# Reading a nanobody interface, swap by swap

The target is a DUF6968 domain-containing protein from a Chromatiales bacterium.

Target sequence, possibly one domain of the protein: MDVPIAKSEIIYCSTDGEELATVIQVGQLRQQDEQRWACDVEIPGVERKRTIHGDDSLHALILAMGFLADRLEYLVTTGASVLSPDTREPAPISKIVPRL

Starting nanobody, numbered sequentially rather than by an antibody scheme: QVQLQESGGGLVQAGGSLRLSCAASGQGFELYSIGWFRQAPGKEREFVALISSGKGRTYYADSVQGRFTISRDNAETTVYLQMNSLKPEDTAVYYCAATYDALTSDEEDFFYWGQGTQVTVSS

Here is the predicted structure of the unmutated complex.
């Protein structure tokens, strides 16, 4: 993602115990066609770039935030951990990306 | 988080109709798009239909276009799948699922799933 509009640094711990310092990224809002807006989300090395669609730019952004929250919760429920890079303590997903 | 429960499955003869319901509980139903997927024995789960949040746009797999209609009732927090002109090939367990993406058919984008309801279409 070349120029994100928002980002948050994390440490991702896989179920195998491998750690990855990475970043949650939210891309610029773009109009995809007359009916749809898009917002990309990405977590390099953890989640490939995903395009989230909405009716307008605010809707696409809101839905992109919800998607990130659901994706991170899913990863944690399957055994991964997300740590704060400053403290290296587990960070609740809601502290990083609030649930809608 | 949203919880989903399907109902309305059963046995029906070819050419018949059924209406499935996906009742949601918990928070945030209005912001979720709801999709239907189905899985026949020995086959991979496949996309059937999606109704988006917001404007409620609808999308269908080619195999059901023109026969199935998806709709939503936000006041009842329920999504319906009207299945007409049923064929034996429509026999499957039908699952509803929720996602924030207003346009997807990729099951990996759905994080909340119902338990499924069986639809059996006899010839």
């Amino acid at each position: 993602m070349d120029v994100p509009i928002a980002k948050s640094e994390i440490i991702y711990c896989s179920t195998d115990g491998e750690e990855l310092a990475t970043v949650i990224q939210v891309g610029q809002l773009r109009q995809q066609d007359e009916q749809r807006w898009a917002c990309d989300v990405e977590i390099p090395g953890v989640e490939r770039k995903r395009t989230i669609h909405g009716d307008d730019s605010l809707h696409a952004l809101i839905l992109a935030m919800g998607f990130l929250a659901d994706r991170l919760e899913y990863l944690v429920t399957t055994g991964a951990s997300v740590l704060s890079p400053d403290t290296r303590e587990p960070a609740p997903i809601s502290k990083i990306v609030p649930r809608l | 988080q949203v919880q989903l429960q399907e109902s309305g499955g059963g046995l029906v003869q070819a050419g018949g109709s059924l209406r499935l319901s996906c009742a949601a509980s918990g928070q945030g139903f209005e912001l979720y798009s709801i999709g239907w997927f189905r899985q026949a024995p020995g086959k991979e789960r496949e996309f059937v239909a999606l109704i988006s949040s917001g404007k409620g746009r609808t999308y269908y797999a080619d195999s059901v276009q023109g026969r199935f209609t998806i709709s939503r009732d936000n006041a009842e927090t329920t999504v319906y799948l009207q299945m007409n002109s049923l064929k034996p090939e429509d026999t499957a367990v039908y699952y509803c699922a929720a996602t924030y993406d207003a346009l997807t058919s990729d099951e990996e984008d759905f994080f909340y799933w119902g338990q499924g309801t069986q639809v059996t279409v006899s010839s």

All structures and binding outcomes here are predictions, with no affinity measurements behind them.

## CDR3 against the helix and strand

What does Tyr100His do? In the starting nanobody, our first template, this CDR3 tyrosine rests against the target's helical Leu63, Gly66, Phe67 and Asp70, plus Leu100 in a loop.

Result: The swap is predicted to be harmless but no improvement, so the template stays. Histidine keeps much of the packing and hydrogen-bonds to the target's Asp70 and Gly66 backbone, perhaps making up for its smaller ring.

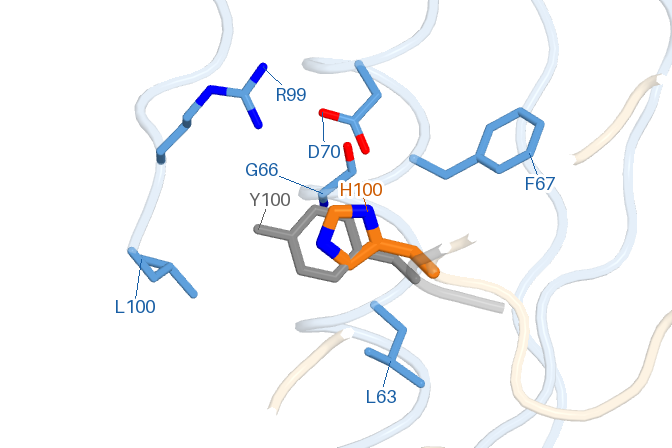
Tyr100His beside target Leu63, Gly66, Phe67 and Asp70, with the old side chain gray, the new one orange and target residues blue. Each close-up shows one of several predicted models, with close polar atoms joined by dashes; only those that persist from model to model count as bonds in the text.

What about Asp101Arg with Glu108Asp? The binder's Asp101 touches Ile52 on a target strand and hydrogen-bonds to both the backbone and side chain of His53. Glu108 forms a salt bridge with the target's Arg50.

Result: This design is a far poorer predicted binder, with no reliable placement on the target. A long, positive arginine probably cannot reproduce aspartate's hydrogen bonds, though the shortened side chain at 108 may contribute.

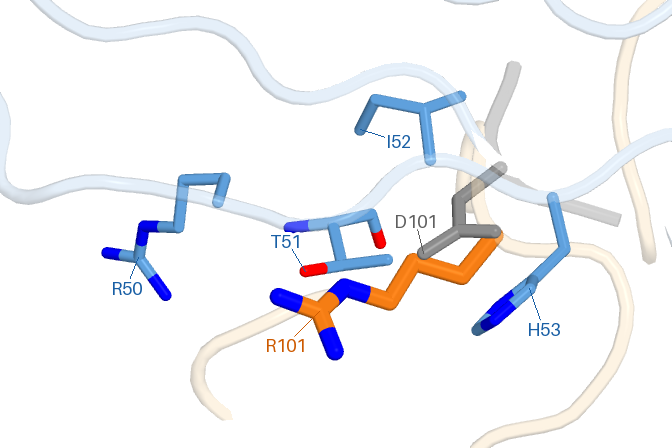
Asp101Arg near target Arg50, Thr51, Ile52 and His53.

## CDR2 and its CDR3 neighbors

How does Gly54Asn fare? This CDR2 glycine only grazes the target's Asp55 and His59.

Result: The swap is computed to be unfavorable. Asparagine packs against both residues and hydrogen-bonds to Asp55, so the contacts don't explain the loss. The loop may need glycine's backbone freedom.

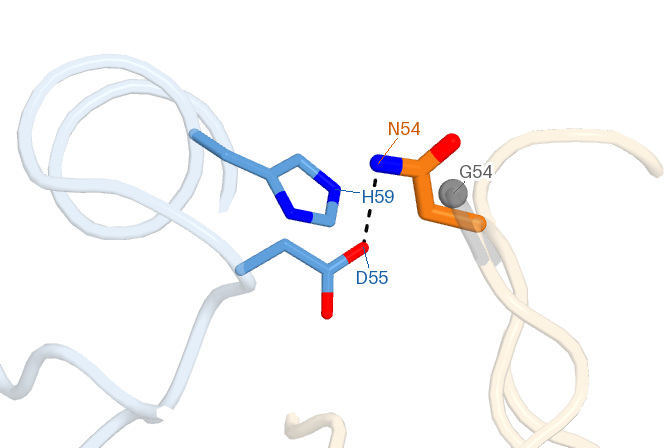
Gly54Asn beside target Asp55 and His59.

What happens with Tyr59Trp and Glu108Leu? Tyr59 in CDR2 brushes the target's Arg36, while Glu108 pairs with its Arg50.

Result: The pair is expected to hurt. Tryptophan finds no lasting contact, and Leu108 bonds to Arg50 only through its backbone. Losing a negative charge beside arginine is a plausible cost, but neither swap is tested alone.

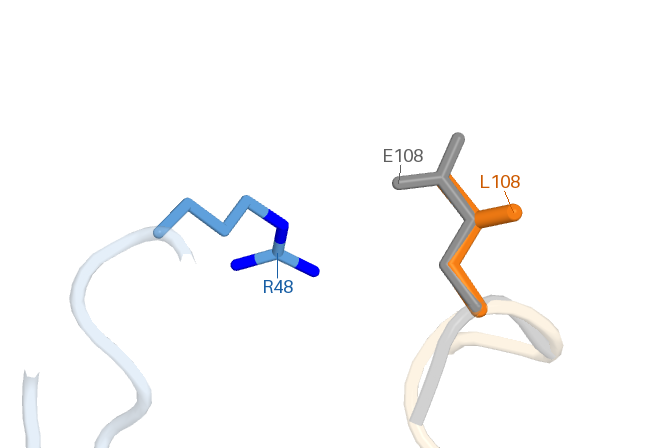
Glu108Leu near target Arg48, with the old binder laid onto the new pose.

And Gly54Arg with Ala102Lys? Gly54 lies lightly against the target's Asp55 and His59, and Ala102 in CDR3 makes a backbone-to-backbone hydrogen bond with its His53.

Result: Together they are predicted to be very damaging, and no trustworthy complex emerges. Two long, charged side chains may simply crowd places where small residues let the backbones approach.

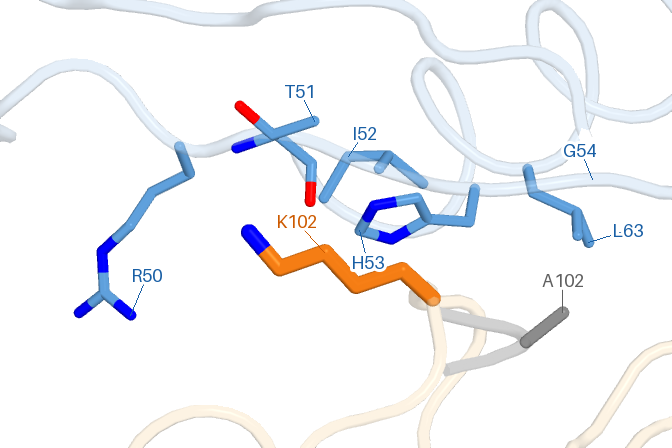
Ala102Lys near target Ile52, His53, Gly54 and Leu63, with the variant laid onto the earlier design's pose.

What do Ser53Phe and Phe111Tyr do? Ser53 in CDR2 hydrogen-bonds to the target's His59. Phe111 in CDR3 lies against its Phe67, Asp70, Arg71 and Tyr74.

Result: This is a much poorer predicted binder, without a dependable pose. Replacing a small hydroxyl-bearing side chain with a bulky ring is the more drastic change and the likelier culprit, although the added hydroxyl at 111 cannot be cleared.

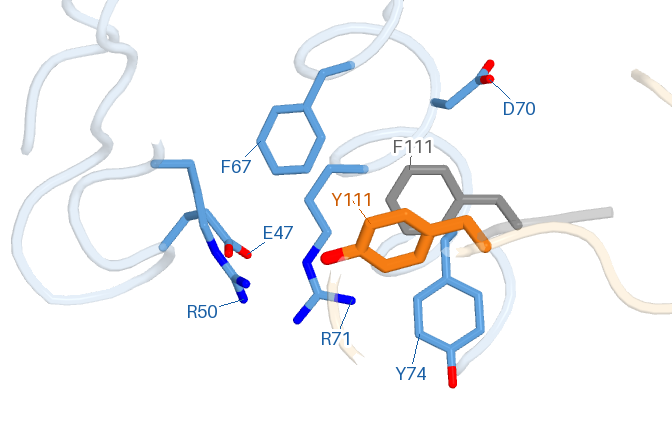
Phe111Tyr near target Phe67, Asp70, Arg71 and Tyr74.

## Along CDR3

What about Ala102Ser with Phe111Asp? Ala102 holds the target's His53 through its backbone, and Phe111 covers the patch around the target's Phe67 and Tyr74.

Result: The pair is computed to be favorable, and this design becomes the template. Ser102 keeps the backbone bond and adds another hydrogen bond to the His53 backbone. Asp111 gives up the aromatic packing for a salt bridge with the target's Arg50, while the binder's Glu108 shifts from Arg50 to Arg48. Both new side chains seem suited to their polar partners, but their shares of the gain are unknown.

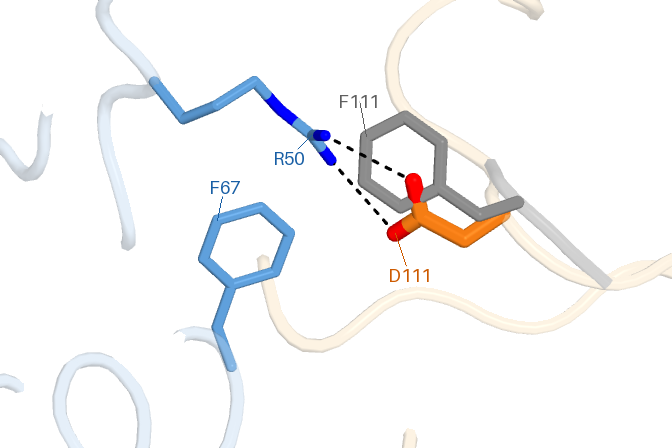
Phe111Asp near target Arg50 and Phe67, with the old binder laid onto the new pose.

How do Tyr100Val and Ser102Asn fare? Tyr100 spans the target helix from Leu63 to Asp70, and Ser102 is doubly bonded to the target's His53 backbone.

Result: The design is a poorer predicted binder. Valine touches the target's Ile52 and Phe67 but no longer reaches Asp70. Asparagine leans on the target's His53 and Gly54 and keeps only the backbone-to-backbone bond. Either loss could matter.

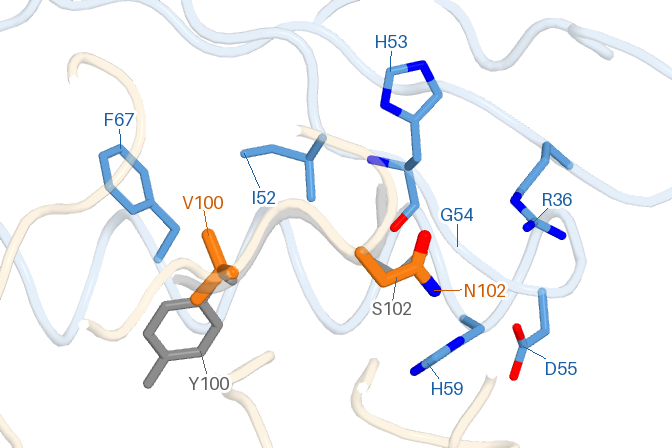
Tyr100Val and Ser102Asn near target Ile52, His53, Gly54 and Phe67.

What does Asp101Tyr do on its own? Asp101 nestles against the target's Ile52 and His53, hydrogen-bonding to the histidine's backbone and ring.

Result: The swap is predicted to be very harmful, leaving the binder's position uncertain. With no second swap involved, this suggests that a large neutral ring cannot stand in for the compact carboxylate.

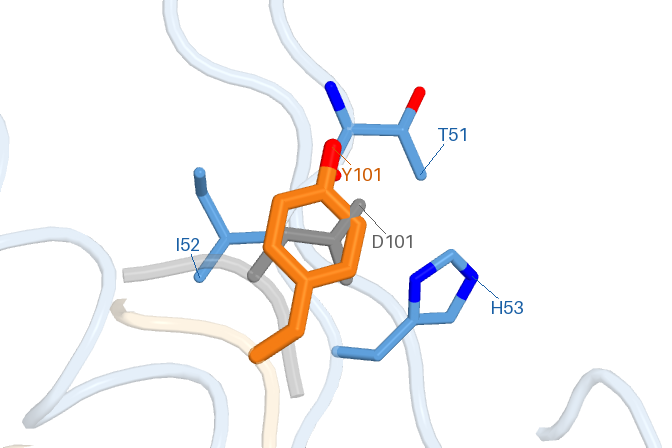
Asp101Tyr near target Thr51, Ile52 and His53.

What follows from Ser102Gln and Tyr112Gly? Ser102 bonds to the target's His53 backbone, while Tyr112 packs against its Asp70 and hydrogen-bonds to it.

Result: These swaps are expected to hurt. Glutamine spreads across the target's His53, Gly54, His59 and Leu63 but lacks serine's extra bond, and glycine makes no stable contact. The broader packing apparently fails to repay what the two positions give up.

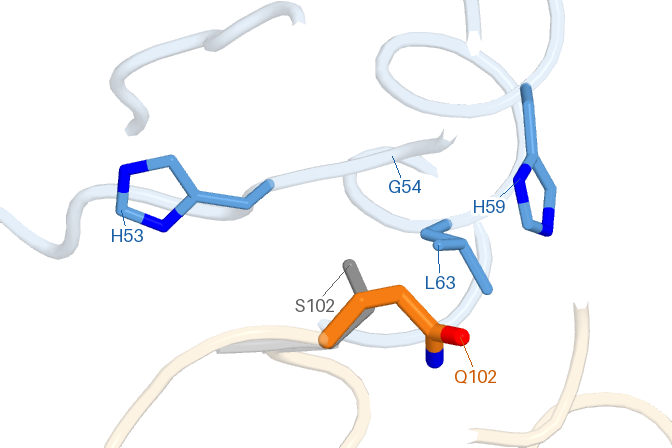
Ser102Gln among target His53, Gly54, His59 and Leu63.

## Around the target's His53 and Asp55

What happens with Ser53Gln and Lys55Tyr in CDR2? In this template Ser53 just brushes the target's Asp55, His59 and Leu63. Lys55 rests on Asp55 and bonds to it through its own backbone.

Result: The pair is computed to be strongly unfavorable. Tyr55 keeps lysine's contacts and Gln53 reaches the target's Leu63, but the binder's Leu31 and Tyr100 both lose touch with that leucine. Extra bulk may displace them, and removing a positive charge near Asp55 may add to the cost.

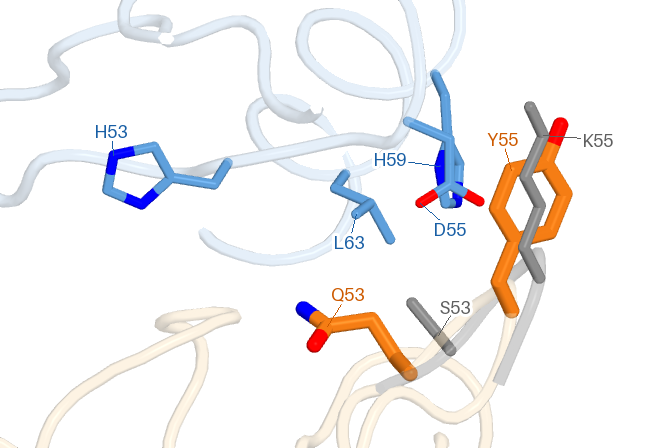
Ser53Gln and Lys55Tyr near target Asp55, His59 and Leu63.

How does Asp101Thr fare? The template's aspartate touches the target's Ile52 and grips its His53 by both backbone and side chain.

Result: Threonine makes a far poorer predicted binder. It still touches His53 but hydrogen-bonds to the target's Thr51 backbone instead, and the binder's Leu103 loses its packing on His53. Being small and polar is apparently not enough here.

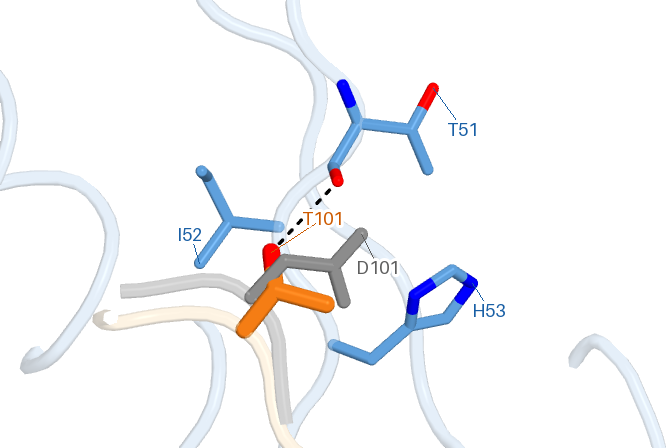
Asp101Thr beside target Thr51, Ile52 and His53.

And Asp101Ser with Glu108Asp? Asp101 holds the target's His53, while Glu108 lies against its Arg48 and bonds to it through the binder's backbone.

Result: This combination is predicted to be highly damaging. Serine bonds to the His53 side chain but not its backbone. Asp108 keeps its backbone bond, though neighboring Asp109 loses a salt bridge to the target's Arg48. The single swaps at 101 suggest that losing that aspartate could explain much of the drop.

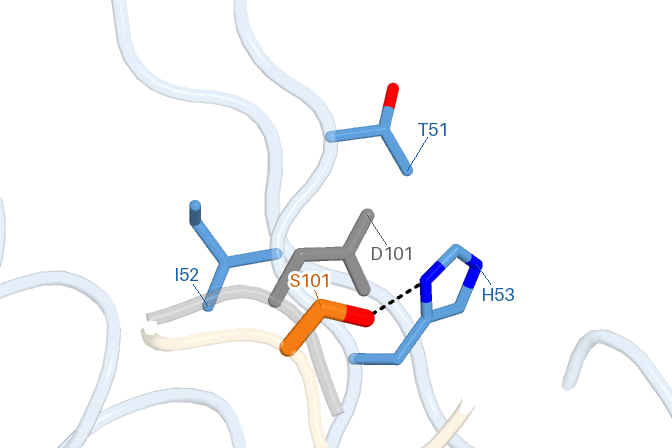
Asp101Ser beside target Thr51, Ile52 and His53.

## The flanks of CDR2 and CDR1

What does Thr58Gln do? This CDR2 threonine has no persistent contact with the target.

Result: The swap is predicted to be tolerated, with no real gain, and is not kept. Glutamine finds no partner either, probably because the position lies outside the interface.

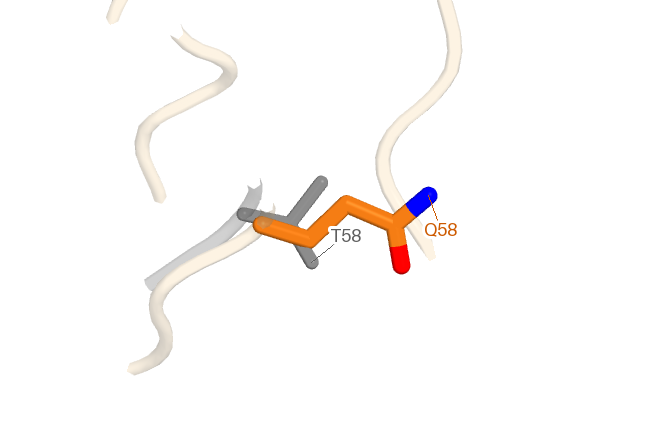
Thr58Gln, with no target residue close enough to draw.

What about Tyr32Asn? This CDR1 tyrosine hydrogen-bonds to the target's Asp70.

Result: Predicted binding is about the same, and the template keeps tyrosine. Asparagine makes no regular contact, so the bond seems dispensable, perhaps because the binder's Tyr112 also engages Asp70.

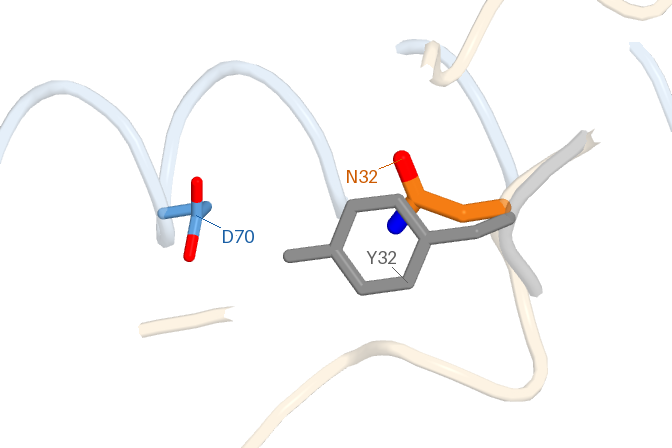
Tyr32Asn near target Asp70.

## The helix face and Arg50

How does Tyr100Arg fare? The tyrosine covers the target's Leu63, Gly66, Phe67 and Asp70.

Result: Arginine is predicted to be advantageous, and this design becomes the template. It still packs on Gly66 and Phe67, forms a salt bridge with Asp70 and hydrogen-bonds to the target's Leu100 backbone. The binder's Leu31 also gains contact with the target's Ile62. Like tyrosine and histidine, arginine can lie along the helix, and its charge probably makes it the better partner for Asp70.

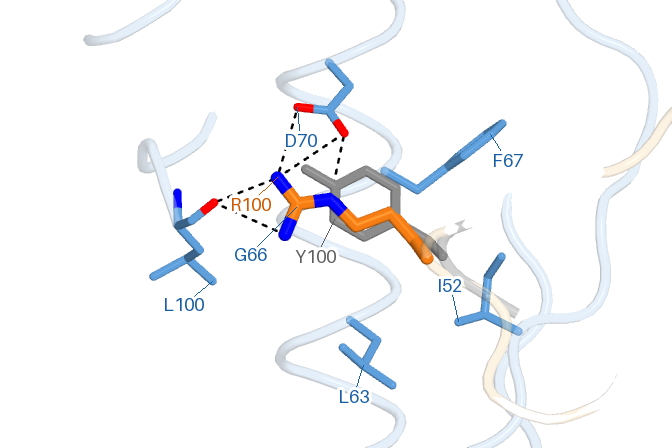
Tyr100Arg near target Gly66, Phe67, Asp70 and Leu100.

What do Leu31Ile and Tyr32Phe do in CDR1? Leu31 sits against the target's nonpolar Ile62, Leu63 and Leu100, and Tyr32 bonds to its Asp70.

Result: These conservative-looking swaps are expected to hurt badly. Isoleucine only skims Leu63, phenylalanine scarcely meets Asp70, and the binder's Arg100 loses its bond to the target's Leu100 backbone. Since Tyr32Asn is tolerated in the previous template, suspicion falls on isoleucine's different branching, though that swap is not isolated.

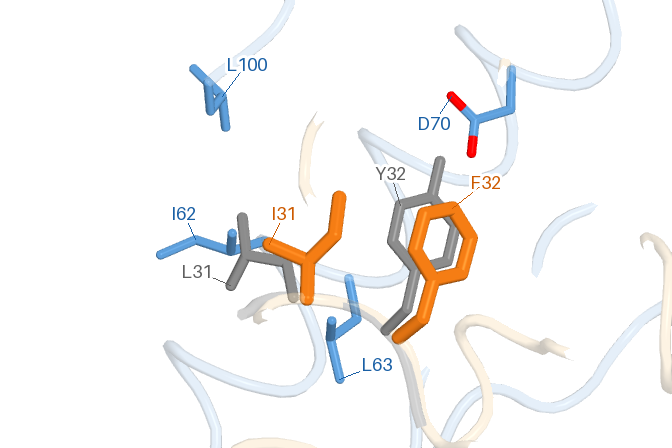
Leu31Ile and Tyr32Phe near target Ile62, Leu63, Asp70 and Leu100.

What happens with Asp111Gly? This CDR3 aspartate forms a salt bridge with the target's Arg50.

Result: The swap is computed to be roughly neutral and is not carried forward. Glycine has no firm contact, and the binder's Asp109 loses its salt bridge to Arg48 and its backbone bond to Arg50. The Asp111 bridge thus looks optional, so the earlier gain may owe more to Ser102 or to removing Phe111.

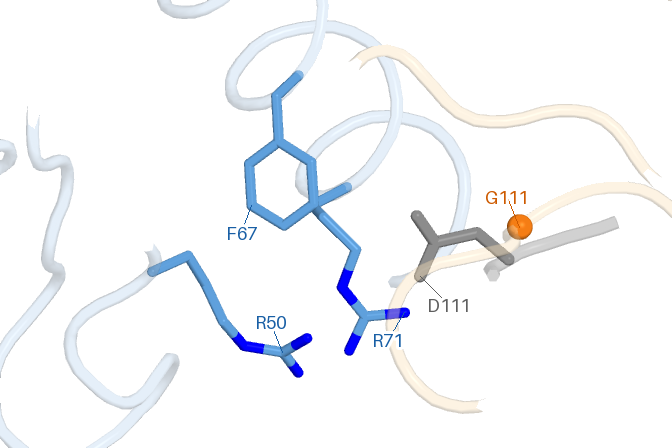
Asp111Gly near target Arg50, Phe67 and Arg71.

And Thr99Asp with Arg100Ser? Thr99 in CDR3 grazes the target's Arg50. Arg100 lies on its Gly66 and Phe67 and bonds to its Asp70 and Leu100 backbone.

Result: The design is a far poorer predicted binder, with no convincing pose. Serine is probably too short to replace arginine's packing and reach, and the new charge at 99 may bring its own cost.

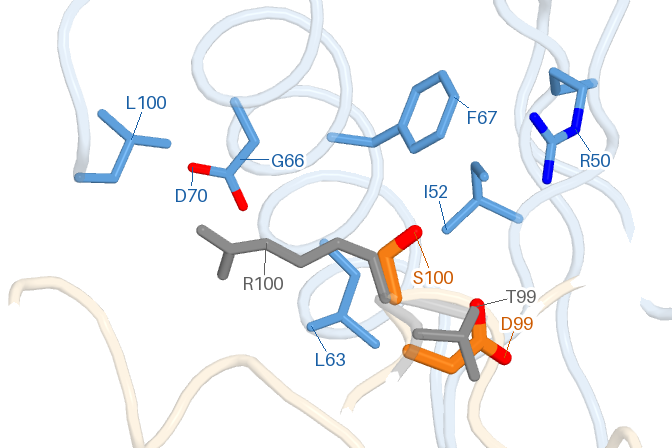
Arg100Ser and Thr99Asp near target Arg50, Gly66, Phe67 and Asp70.

## What this target wants

The best design carries Tyr100Arg, Ala102Ser and Phe111Asp. It is a far better predicted binder than the start, with a confidently modelled interface.

Final sequence: QVQLQESGGGLVQAGGSLRLSCAASGQGFELYSIGWFRQAPGKEREFVALISSGKGRTYYADSVQGRFTISRDNAETTVYLQMNSLKPEDTAVYYCAATRDSLTSDEEDFDYWGQGTQVTVSS

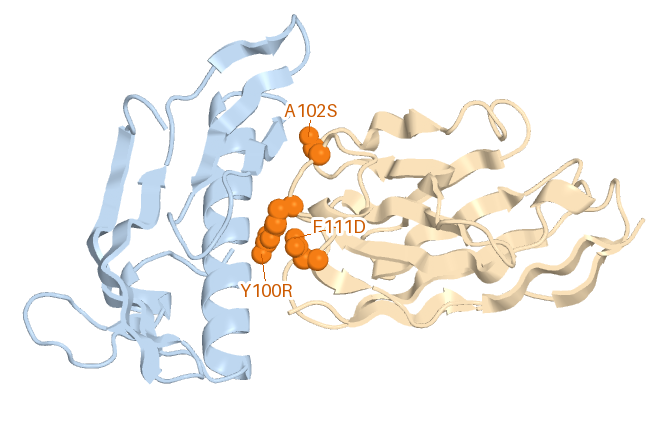
The final complex, with the target pale blue, the binder pale orange and the side chains that differ from the start as orange spheres.

The predictions favor a CDR3 that holds both the target's strand and its helix. Binder position 101 wants aspartate to bond with the target's His53, and every design that replaces it fares far worse. Position 100 does best with arginine, which packs on the helix and pairs with Asp70. Serine suits 102, and leucine at 31 appears to fit the target's Ile62, Leu63 and Leu100, though the evidence for both comes from paired swaps.

The binder's Asp109 meets the target's Arg48 and Arg50, and its Leu103 rests on Arg36 and His53, but neither is tested directly. Positions 32, 58 and 111 each tolerate a substitution and appear to carry less weight.

The predictions argue against replacing the binder's Asp101 or Gly54 and, less directly, against short side chains at 100 or bulky ones at 53 and 102. On this surface, keeping the backbone bonds to the target's His53 seems to matter more than adding contacts.